# Designing a minibinder against a Paenibacillaceae O-methyltransferase

The target is an O-methyltransferase from Paenibacillaceae.

Target sequence: MKMDELPLARQVDLAFRQMHKELSMLSDGTVFLQIRNNRIGKFGIRHYDAANWTESGSVRTTGGLTESQRLAFRNMALEAIKRKTWSHGEIQFEFAVRKGLLTATVQYESNYNMAALDPSVVHV

Starting minibinder: DEVIIEFETEDIKFAKSLALSLQKIINKLLKKSNGDIRFTIRFTIEVDEKGNQRFVLELVIRKEE

Co-folded model of the target and the binder:
Amino acid sequence: MKMDELPLARQVDLAFRQMHKELSMLSDGTVFLQIRNNRIGKFGIRHYDAANWTESGSVRTTGGLTESQRLAFRNMALEAIKRKTWSHGEIQFEFAVRKGLLTATVQYESNYNMAALDPSVVHV
Amino acid sequence: DEVIIEFETEDIKFAKSLALSLQKIINKLLKKSNGDIRFTIRFTIEVDEKGNQRFVLELVIRKEE
Repeated sequence: MKMDELPLARQVDLAFRQMHKELSMLSDGTVFLQIRNNRIGKFGIRHYDAANWTESGSVRTTGGLTESQRLAFRNMALEAIKRKTWSHGEIQFEFAVRKGLLTATVQYESNYNMAALDPSVVHV
Repeated sequence: DEVIIEFETEDIKFAKSLALSLQKIINKLLKKSNGDIRFTIRFTIEVDEKGNQRFVLELVIRKEE
């Protein structure tokens, strides 16, 4: 059973479940996922001022993602990771909620190697 | 400094198909480049409180210095 067929959807779901509370309370931030060979290794959220509302402020969400928005974000992340050409290395998702609108953007770094170039183009 | 090509749709199936097409374009561009070109794909989702979604896909082509 081990790792014969651990679907990316399950891995992404686990990651987003781990980040669920933070996403429901943060109005902006950056989710990062490190991906290699169709697996998530490291993940987390970078945010600027999330530490200002501690235990005394309770869990009142002032601008975080709704459940439908979190689902959409998770699905976006799943699709982004499934594409092999742009799922190497670290993937970052910048998100913000303004006036109830979630905007989340992912960028993929190109992955190329001088040694992998067509020999007819490179003479080194 | 950079070239940006942008696509917008409300259809996730079309967005997925477009992402695959852009991948093929990137592969062709990499074969023709002299190795100084970096490609960045930006995929943006906008989700309102009702759950309505819109997708924006951008291909950013940047020459390294």

Every structure and outcome here is a computed prediction about the interface, and none is a laboratory measurement.

## The binder's helix and pairing strand

In the starting binder, Lys16 forms a salt bridge with the target's Glu79, Gln23 rests on target Thr85, and Ile45 sits against target Ala72, Met76 and Ala104. Which way does binding move with K16E, Q23L and I45V? Sharply downward, in the prediction. No reliable placement emerges, so there are no new contacts to read. Putting an acid near Glu79 may cause repulsion, but any of these substitutions could contribute.

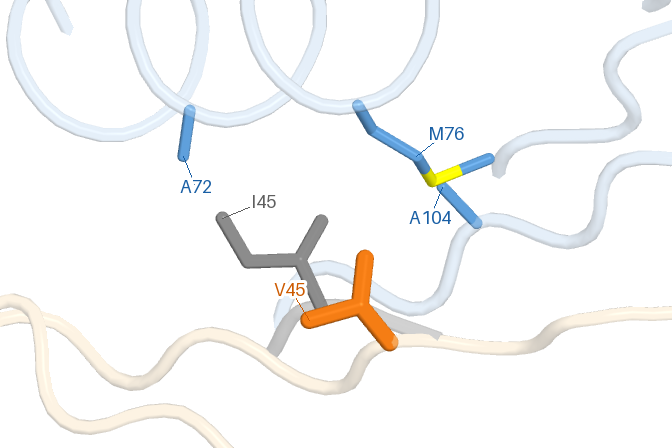
I45V beside target Ala72, Met76 and Ala104, with the old side chain gray, the new one orange and target residues blue. Throughout, dashed lines are the polar contacts of just the one model drawn; the text goes by what most predictions agree on, which may be fewer bonds.

Binder Phe39 pairs its backbone with the target's Ser110. What comes of changing it along with Gln23 and Ile45, as Q23K, F39M and I45F? A large reduction in predicted binding. Again the binder cannot be placed with confidence. A ring may be too bulky at position 45, though this trial cannot single it out.

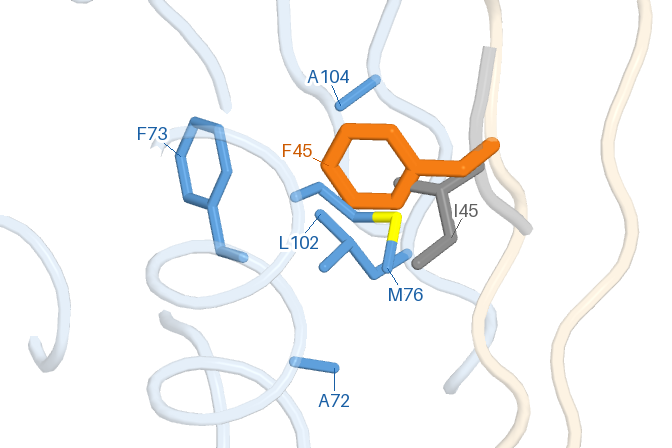
I45F beside target Ala72, Phe73, Met76 and Ala104.

Binder Ile12 and Leu20 have no steady partners, while Ile41 lies against the target's Tyr108 and pairs with its backbone. Do I12M, L20D and I41L make a better binder? Yes, predicted better, and this becomes the running best. Asp20 gains a salt bridge with target Arg83, Leu41 keeps the Tyr108 contacts, and Met12 stays unengaged. The new charge pair is a plausible cause, though it is not tested alone.

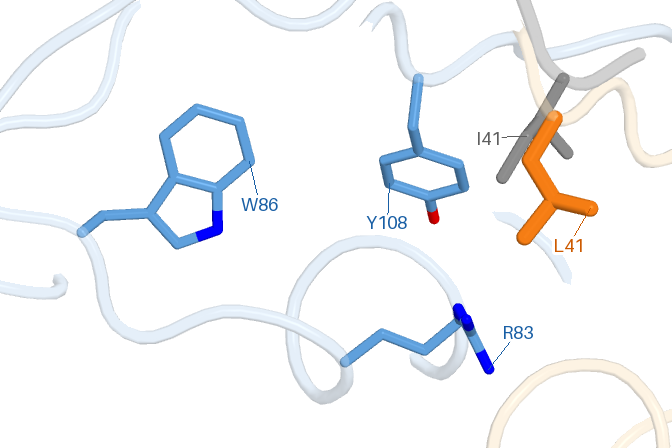
I41L beside target Arg83, Trp86 and Tyr108.

## Along the pairing strand

Binder Arg38 touches target Asn111, Phe43 touches target Met76, and Val47 nestles among target Gln69, Ala72 and Leu102. Is binding worse or better with R38Q, F43I and V47L? Worse, as modelled. Gln38 only grazes the target, Ile43 trades Met76 for target Tyr108, and Leu47 stops packing against Ala72 and Leu102. The strands remain paired, which suggests that side-chain fit is what suffers.

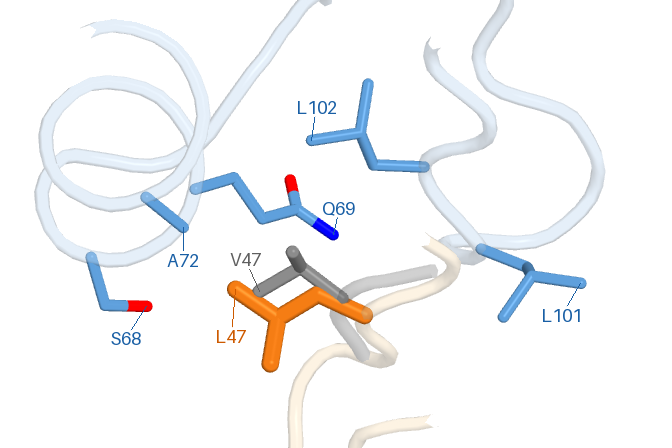
V47L beside target Gln69, Ala72 and Leu102.

Now take V47S alone, in that same niche of target Gln69, Ala72 and Leu102: gain, loss or wash? A predicted loss. Ser47 retains the backbone hydrogen bonds and still touches Leu102, but gives up the packing against Gln69 and Ala72. A small polar side chain probably fills this spot less well than valine.

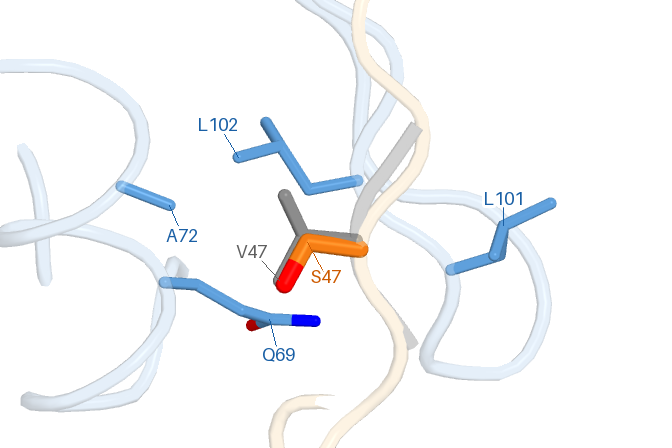
V47S beside target Gln69, Ala72, Leu101 and Leu102.

R38L removes the binder's arginine that leans on target Asn111. In which direction does binding go? In neither, by the prediction, so the running best stands. Leu38 merely brushes target Ser110, and binder Ala19 picks up contact with target Arg83. The arginine's charge and reach appear dispensable.

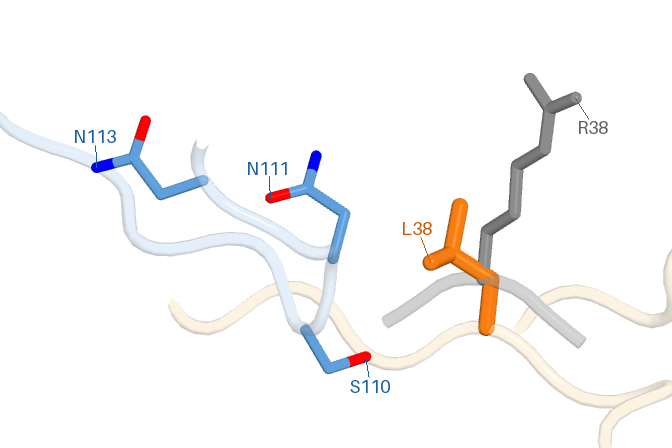
R38L beside target Ser110, Asn111 and Asn113.

Binder Arg42 lies across the target's Thr105 and Gln107. What is the outcome of R42I? No meaningful shift in computed binding, and the substitution is left behind. Ile42 touches only Gln107. Isoleucine generally suits a strand, which may make up for its shorter reach.

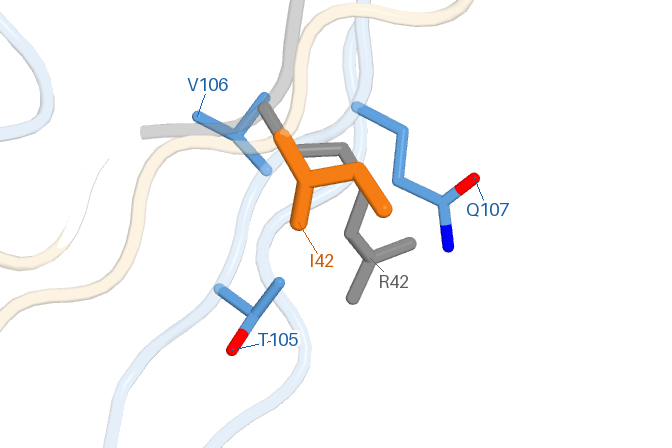
R42I beside target Thr105, Val106 and Gln107.

Binder Asp48 makes a backbone hydrogen bond with the target's Gln69. Is the D48Q variant predicted to bind better? Yes, and it becomes the running best. Gln48 itself only skims target Gln69, Gly100 and Leu101, but its neighbour Glu49 now touches and hydrogen-bonds to target Thr66. Farther away, binder Ala19 meets target Arg83 and binder Leu30 leaves target Tyr112. The benefit may be indirect, coming from how the adjoining loop settles.

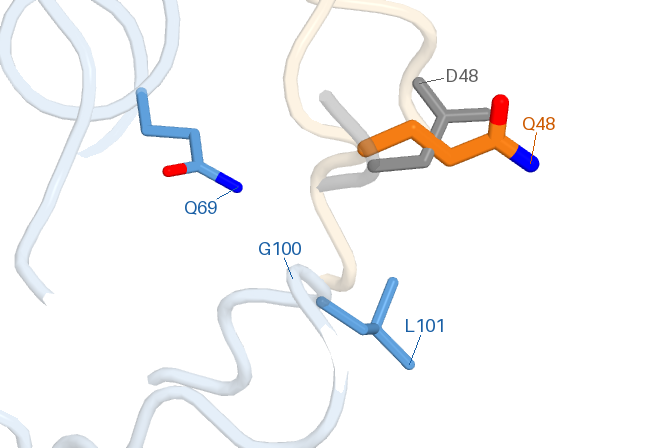
D48Q beside target Gln69, Gly100 and Leu101.

Return to binder Arg42 on target Thr105 and Gln107, Phe43 on target Met76, and Val47 in its niche. Do R42V, F43Y and V47I leave binding worse or better? Predicted worse. Tyr43 and Ile47 preserve the old contacts, and Tyr43 adds packing against target Val106. However, Val42 loses Thr105, and binder Glu49 loses its hydrogen bond to target Thr66. These modest changes point to no clear culprit.

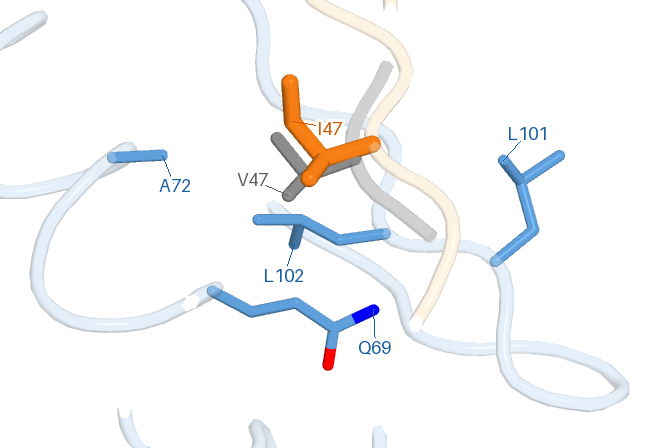
V47I beside target Gln69, Ala72 and Leu102.

## Where the helix and strand meet the target

Binder Leu30 touches target Ser110, Leu41 pairs with target Tyr108, and Ile45 covers target Ala72, Met76 and Ala104. Are L30N, L41Y and I45Y a gain, a loss or a wash? A large predicted loss. Asn30 has no steady partner, Tyr41 loses both packing and backbone pairing with Tyr108, and Tyr45 packs against Met76 alone. The tyrosines may be too large to let the strands lie together properly.

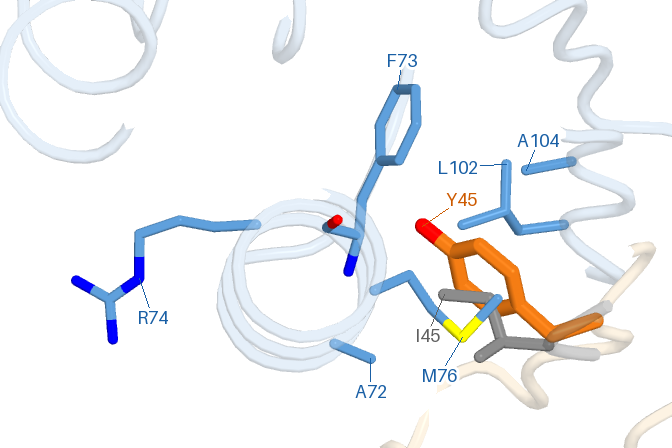
I45Y beside target Ala72, Phe73, Met76 and Ala104.

Binder Lys16 still bridges to the target's Glu79, while Phe43 and Ile45 share target Met76. Which way do K16F, F43L and I45L send binding? Upward: predicted binding improves, and all three enter the running best. Phe16 spreads over target Met76, Glu79, Ala80 and Arg83, and binder Met12 now reaches target Asn75 and Glu79. Leu43 keeps only its backbone pairing, while Leu45 still covers target Ala72 and Met76. Broad packing on the target's helix plausibly outweighs the lost salt bridge, although the credit belongs to the set.

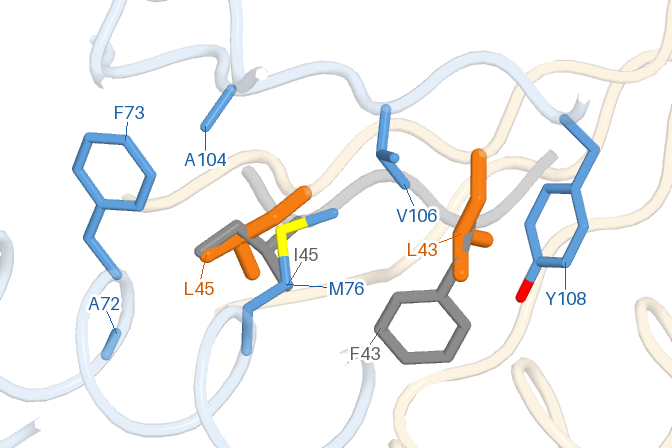
I45L and F43L beside target Ala72, Met76, Ala104 and Val106.

Binder Lys13 bridges to target Glu79, lies near target Lys82 and makes a backbone hydrogen bond with target Arg83. Binder Thr40 and Leu41 rest on target Gln107 and Tyr108, respectively. What follows from K13R, T40S and L41F? A reduction in expected binding. Arg13 loses the salt bridge and brings its charge close to the like-charged Arg83, Ser40 lets go of Gln107, and Phe41 keeps the leucine's contacts. Repulsion and poorer fit could both play a part.

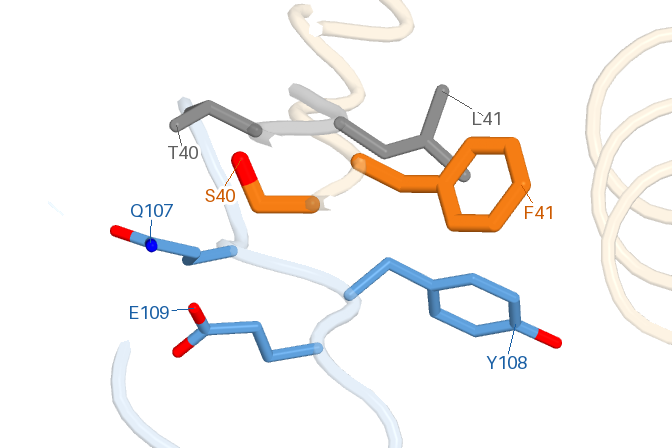
L41F and T40S beside target Gln107, Tyr108 and Glu109.

Binder Arg42 hydrogen-bonds to target Gln107, whereas Glu46 only grazes target Leu101 through Thr103, and Gln53 hardly reaches target Ala72. Do R42K, E46V and Q53P give the better binder? No, predicted comparable, so none is kept. Val46 and Pro53 settle against Leu101 and Ala72, but Lys42 lacks the hydrogen bond and binder Val47 loses Ala72. The gains and losses may simply cancel.

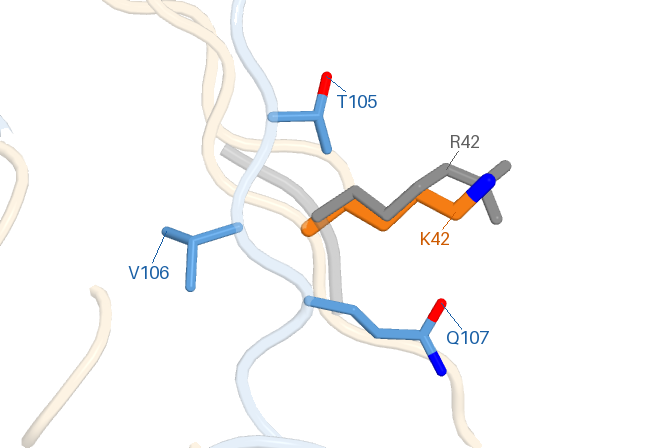
R42K beside target Thr105, Val106 and Gln107.

Binder Asp20 holds the salt bridge to target Arg83, Leu41 lies on target Tyr108, and Glu46 remains at the fringe. Is binding worse or better with D20A, L41E and E46R? The prediction is worse. Ala20 scarcely reaches Arg83, and Arg46 rests on target Leu101. Glu41 takes over the salt bridge but no longer packs against Tyr108, while binder Lys13 and Ser17 lose their hydrogen bonds to Arg83. Relocating the acid seems a poor replacement for the original network.

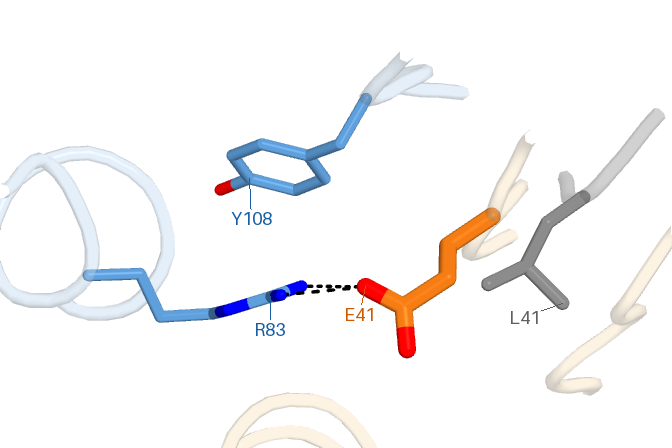
L41E beside target Arg83 and Tyr108.

Binder Met12 touches target Asn75 and Glu79, Phe16 spans the target's helix from Met76 to Arg83, and Leu30 skims target Ser110. Gain, loss or wash for M12Y, F16V and L30M? A heavy loss, as computed. Tyr12 keeps only Glu79 and Val16 only Arg83, although Met30 finds target Tyr112. Reduced coverage of the target's helix is the likely cost.

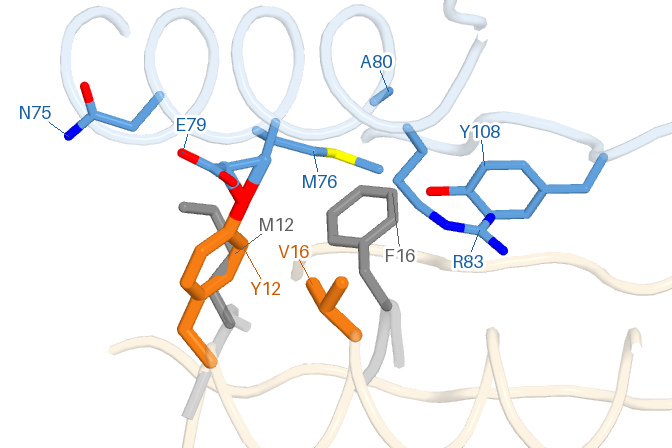
F16V and M12Y beside target Asn75, Met76, Glu79 and Arg83.

With Met12 on that same patch, binder Ala19 sits against target Tyr108, and Leu45 against target Ala72 and Met76. Where does binding go with M12R, A19F and L45F? Steeply downward in the prediction, with no dependable bound arrangement. Crowding is a reasonable guess, since every trial with a ring at position 45 fares badly, though always alongside other substitutions.

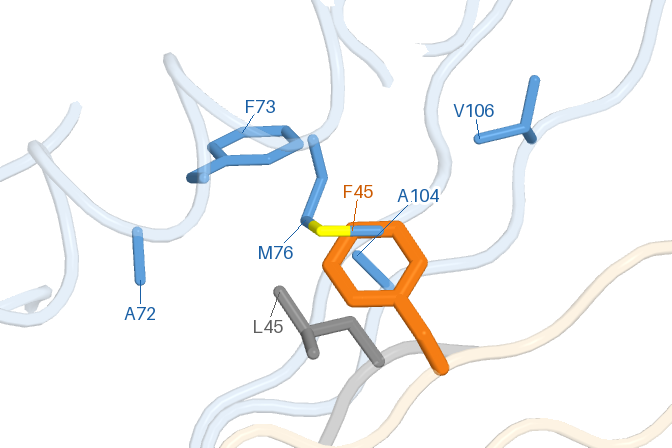
L45F beside target Ala72, Phe73, Met76 and Val106.

Consider again binder Phe16 on the target's helix and Ala19 on target Tyr108, plus Ile26, which has no steady target contact. What is the outcome of F16D, A19F and I26V? A large predicted reduction. Asp16 bridges to target Arg83 but sits near the negative charge of target Glu79, and the ring's packing is gone. Phe19 presses on Arg83 and Tyr108, Val26 stays unengaged, and binder Lys13, Ser17 and Asp20 all lose their bonds to Arg83. A new salt bridge apparently cannot repay so much disruption.

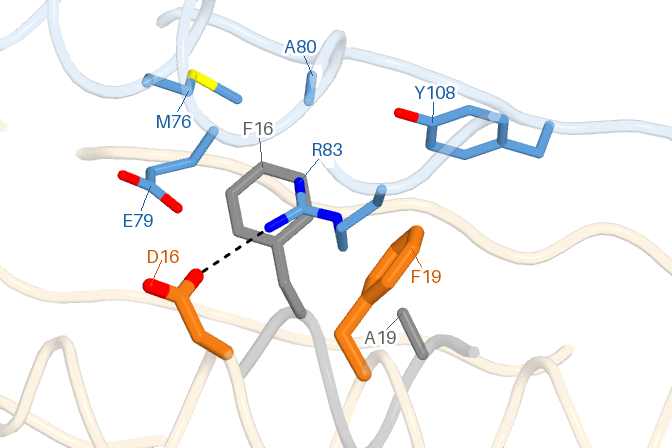
F16D and A19F beside target Met76, Glu79, Arg83 and Tyr108.

## The strand's ends and the adjoining loop

Binder Leu41 both pairs with and leans against the target's Tyr108. Is L41F by itself the better binder? No, predicted worse. Phe41 keeps both interactions, so the contacts do not explain the result. This trial does isolate a preference for leucine, and suggests that L41F contributes to the earlier loss with K13R and T40S.

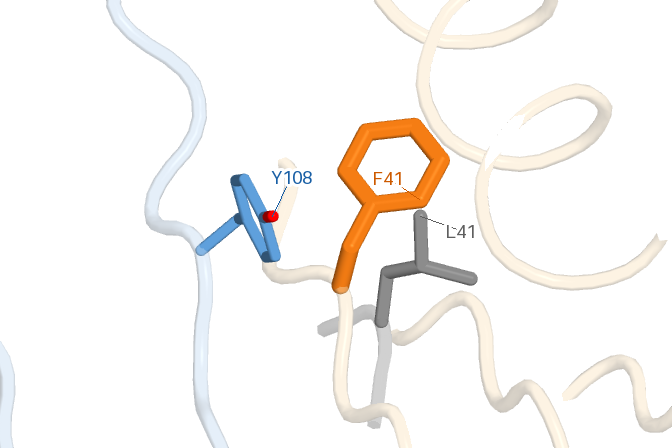
L41F beside target Tyr108.

Binder Lys24 has no steady partner, Gln48 skims target Gln69, Gly100 and Leu101, and Glu49 touches target Thr66 and Gly100. Is binding worse or better with K24R, Q48D and E49G? Better, as modelled, and all three are kept. Gly49 forms a backbone-to-backbone hydrogen bond with Gly100, while Arg24 and Asp48 gain no contacts and binder Val47 slips off target Ala72. Glycine's flexibility may let the pairing extend into the loop. Notice that the set reverses the helpful D48Q, whose value may depend on its neighbour.

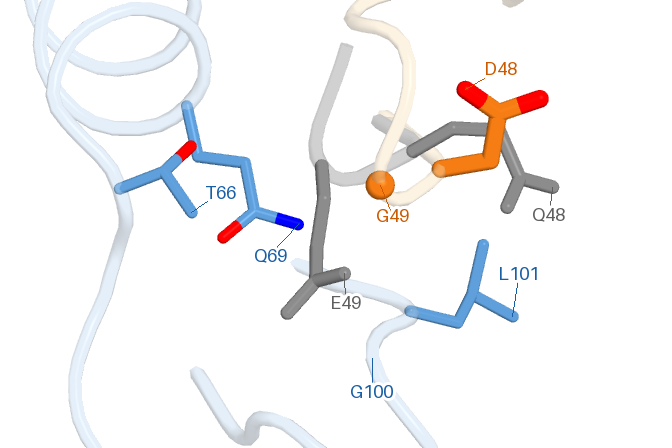
E49G and Q48D beside target Thr66, Gln69, Gly100 and Leu101.

## The interface as a whole

That trial yields the overall best design, which carries I12M, K16F, L20D, K24R, I41L, F43L, I45L and E49G. It is predicted to bind far better than the start, with a confidently modelled interface.

Final sequence: DEVIIEFETEDMKFAFSLADSLQRIINKLLKKSNGDIRFTLRLTLEVDGKGNQRFVLELVIRKEE

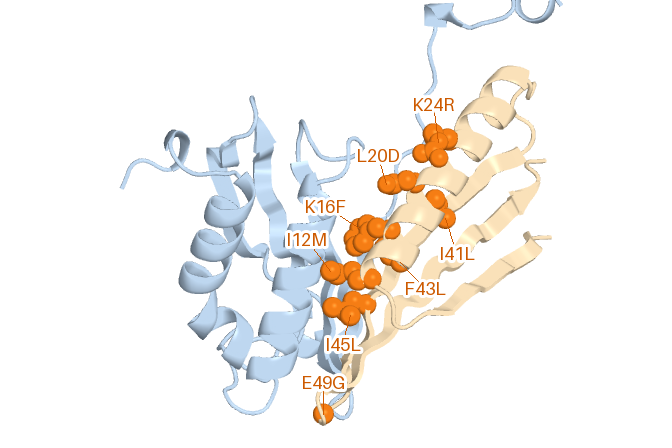
The final complex, with the target pale blue, the binder pale orange and side chains that differ from the start as orange spheres.

So what does this target want? The predictions favor a binder strand whose backbone at positions 41, 43, 45 and 47 pairs with target Tyr108, Val106, Ala104 and Leu102, continuing through Gly49 to target Gly100. They favor moderate aliphatic side chains there: leucine at 41, 43 and 45, and valine at 47. Single substitutions support the choices at 41 and 47, and suggest that 38 and 42 are more tolerant.

On the binder's helix, the favored arrangement has an aromatic ring at 16 covering target Met76, Glu79, Ala80, Arg83 and Trp86, with Met12 alongside. Position 19 stays small against target Tyr108, while Ser17 and an acid at 20 engage Arg83. These preferences are inferred from combined substitutions.

The predictions disfavor phenylalanine at binder position 41 and serine at 47. Less directly, they warn against rings at 19 or 45, tyrosine or an acid at 41, larger side chains at 47, and a small or acidic residue at 16.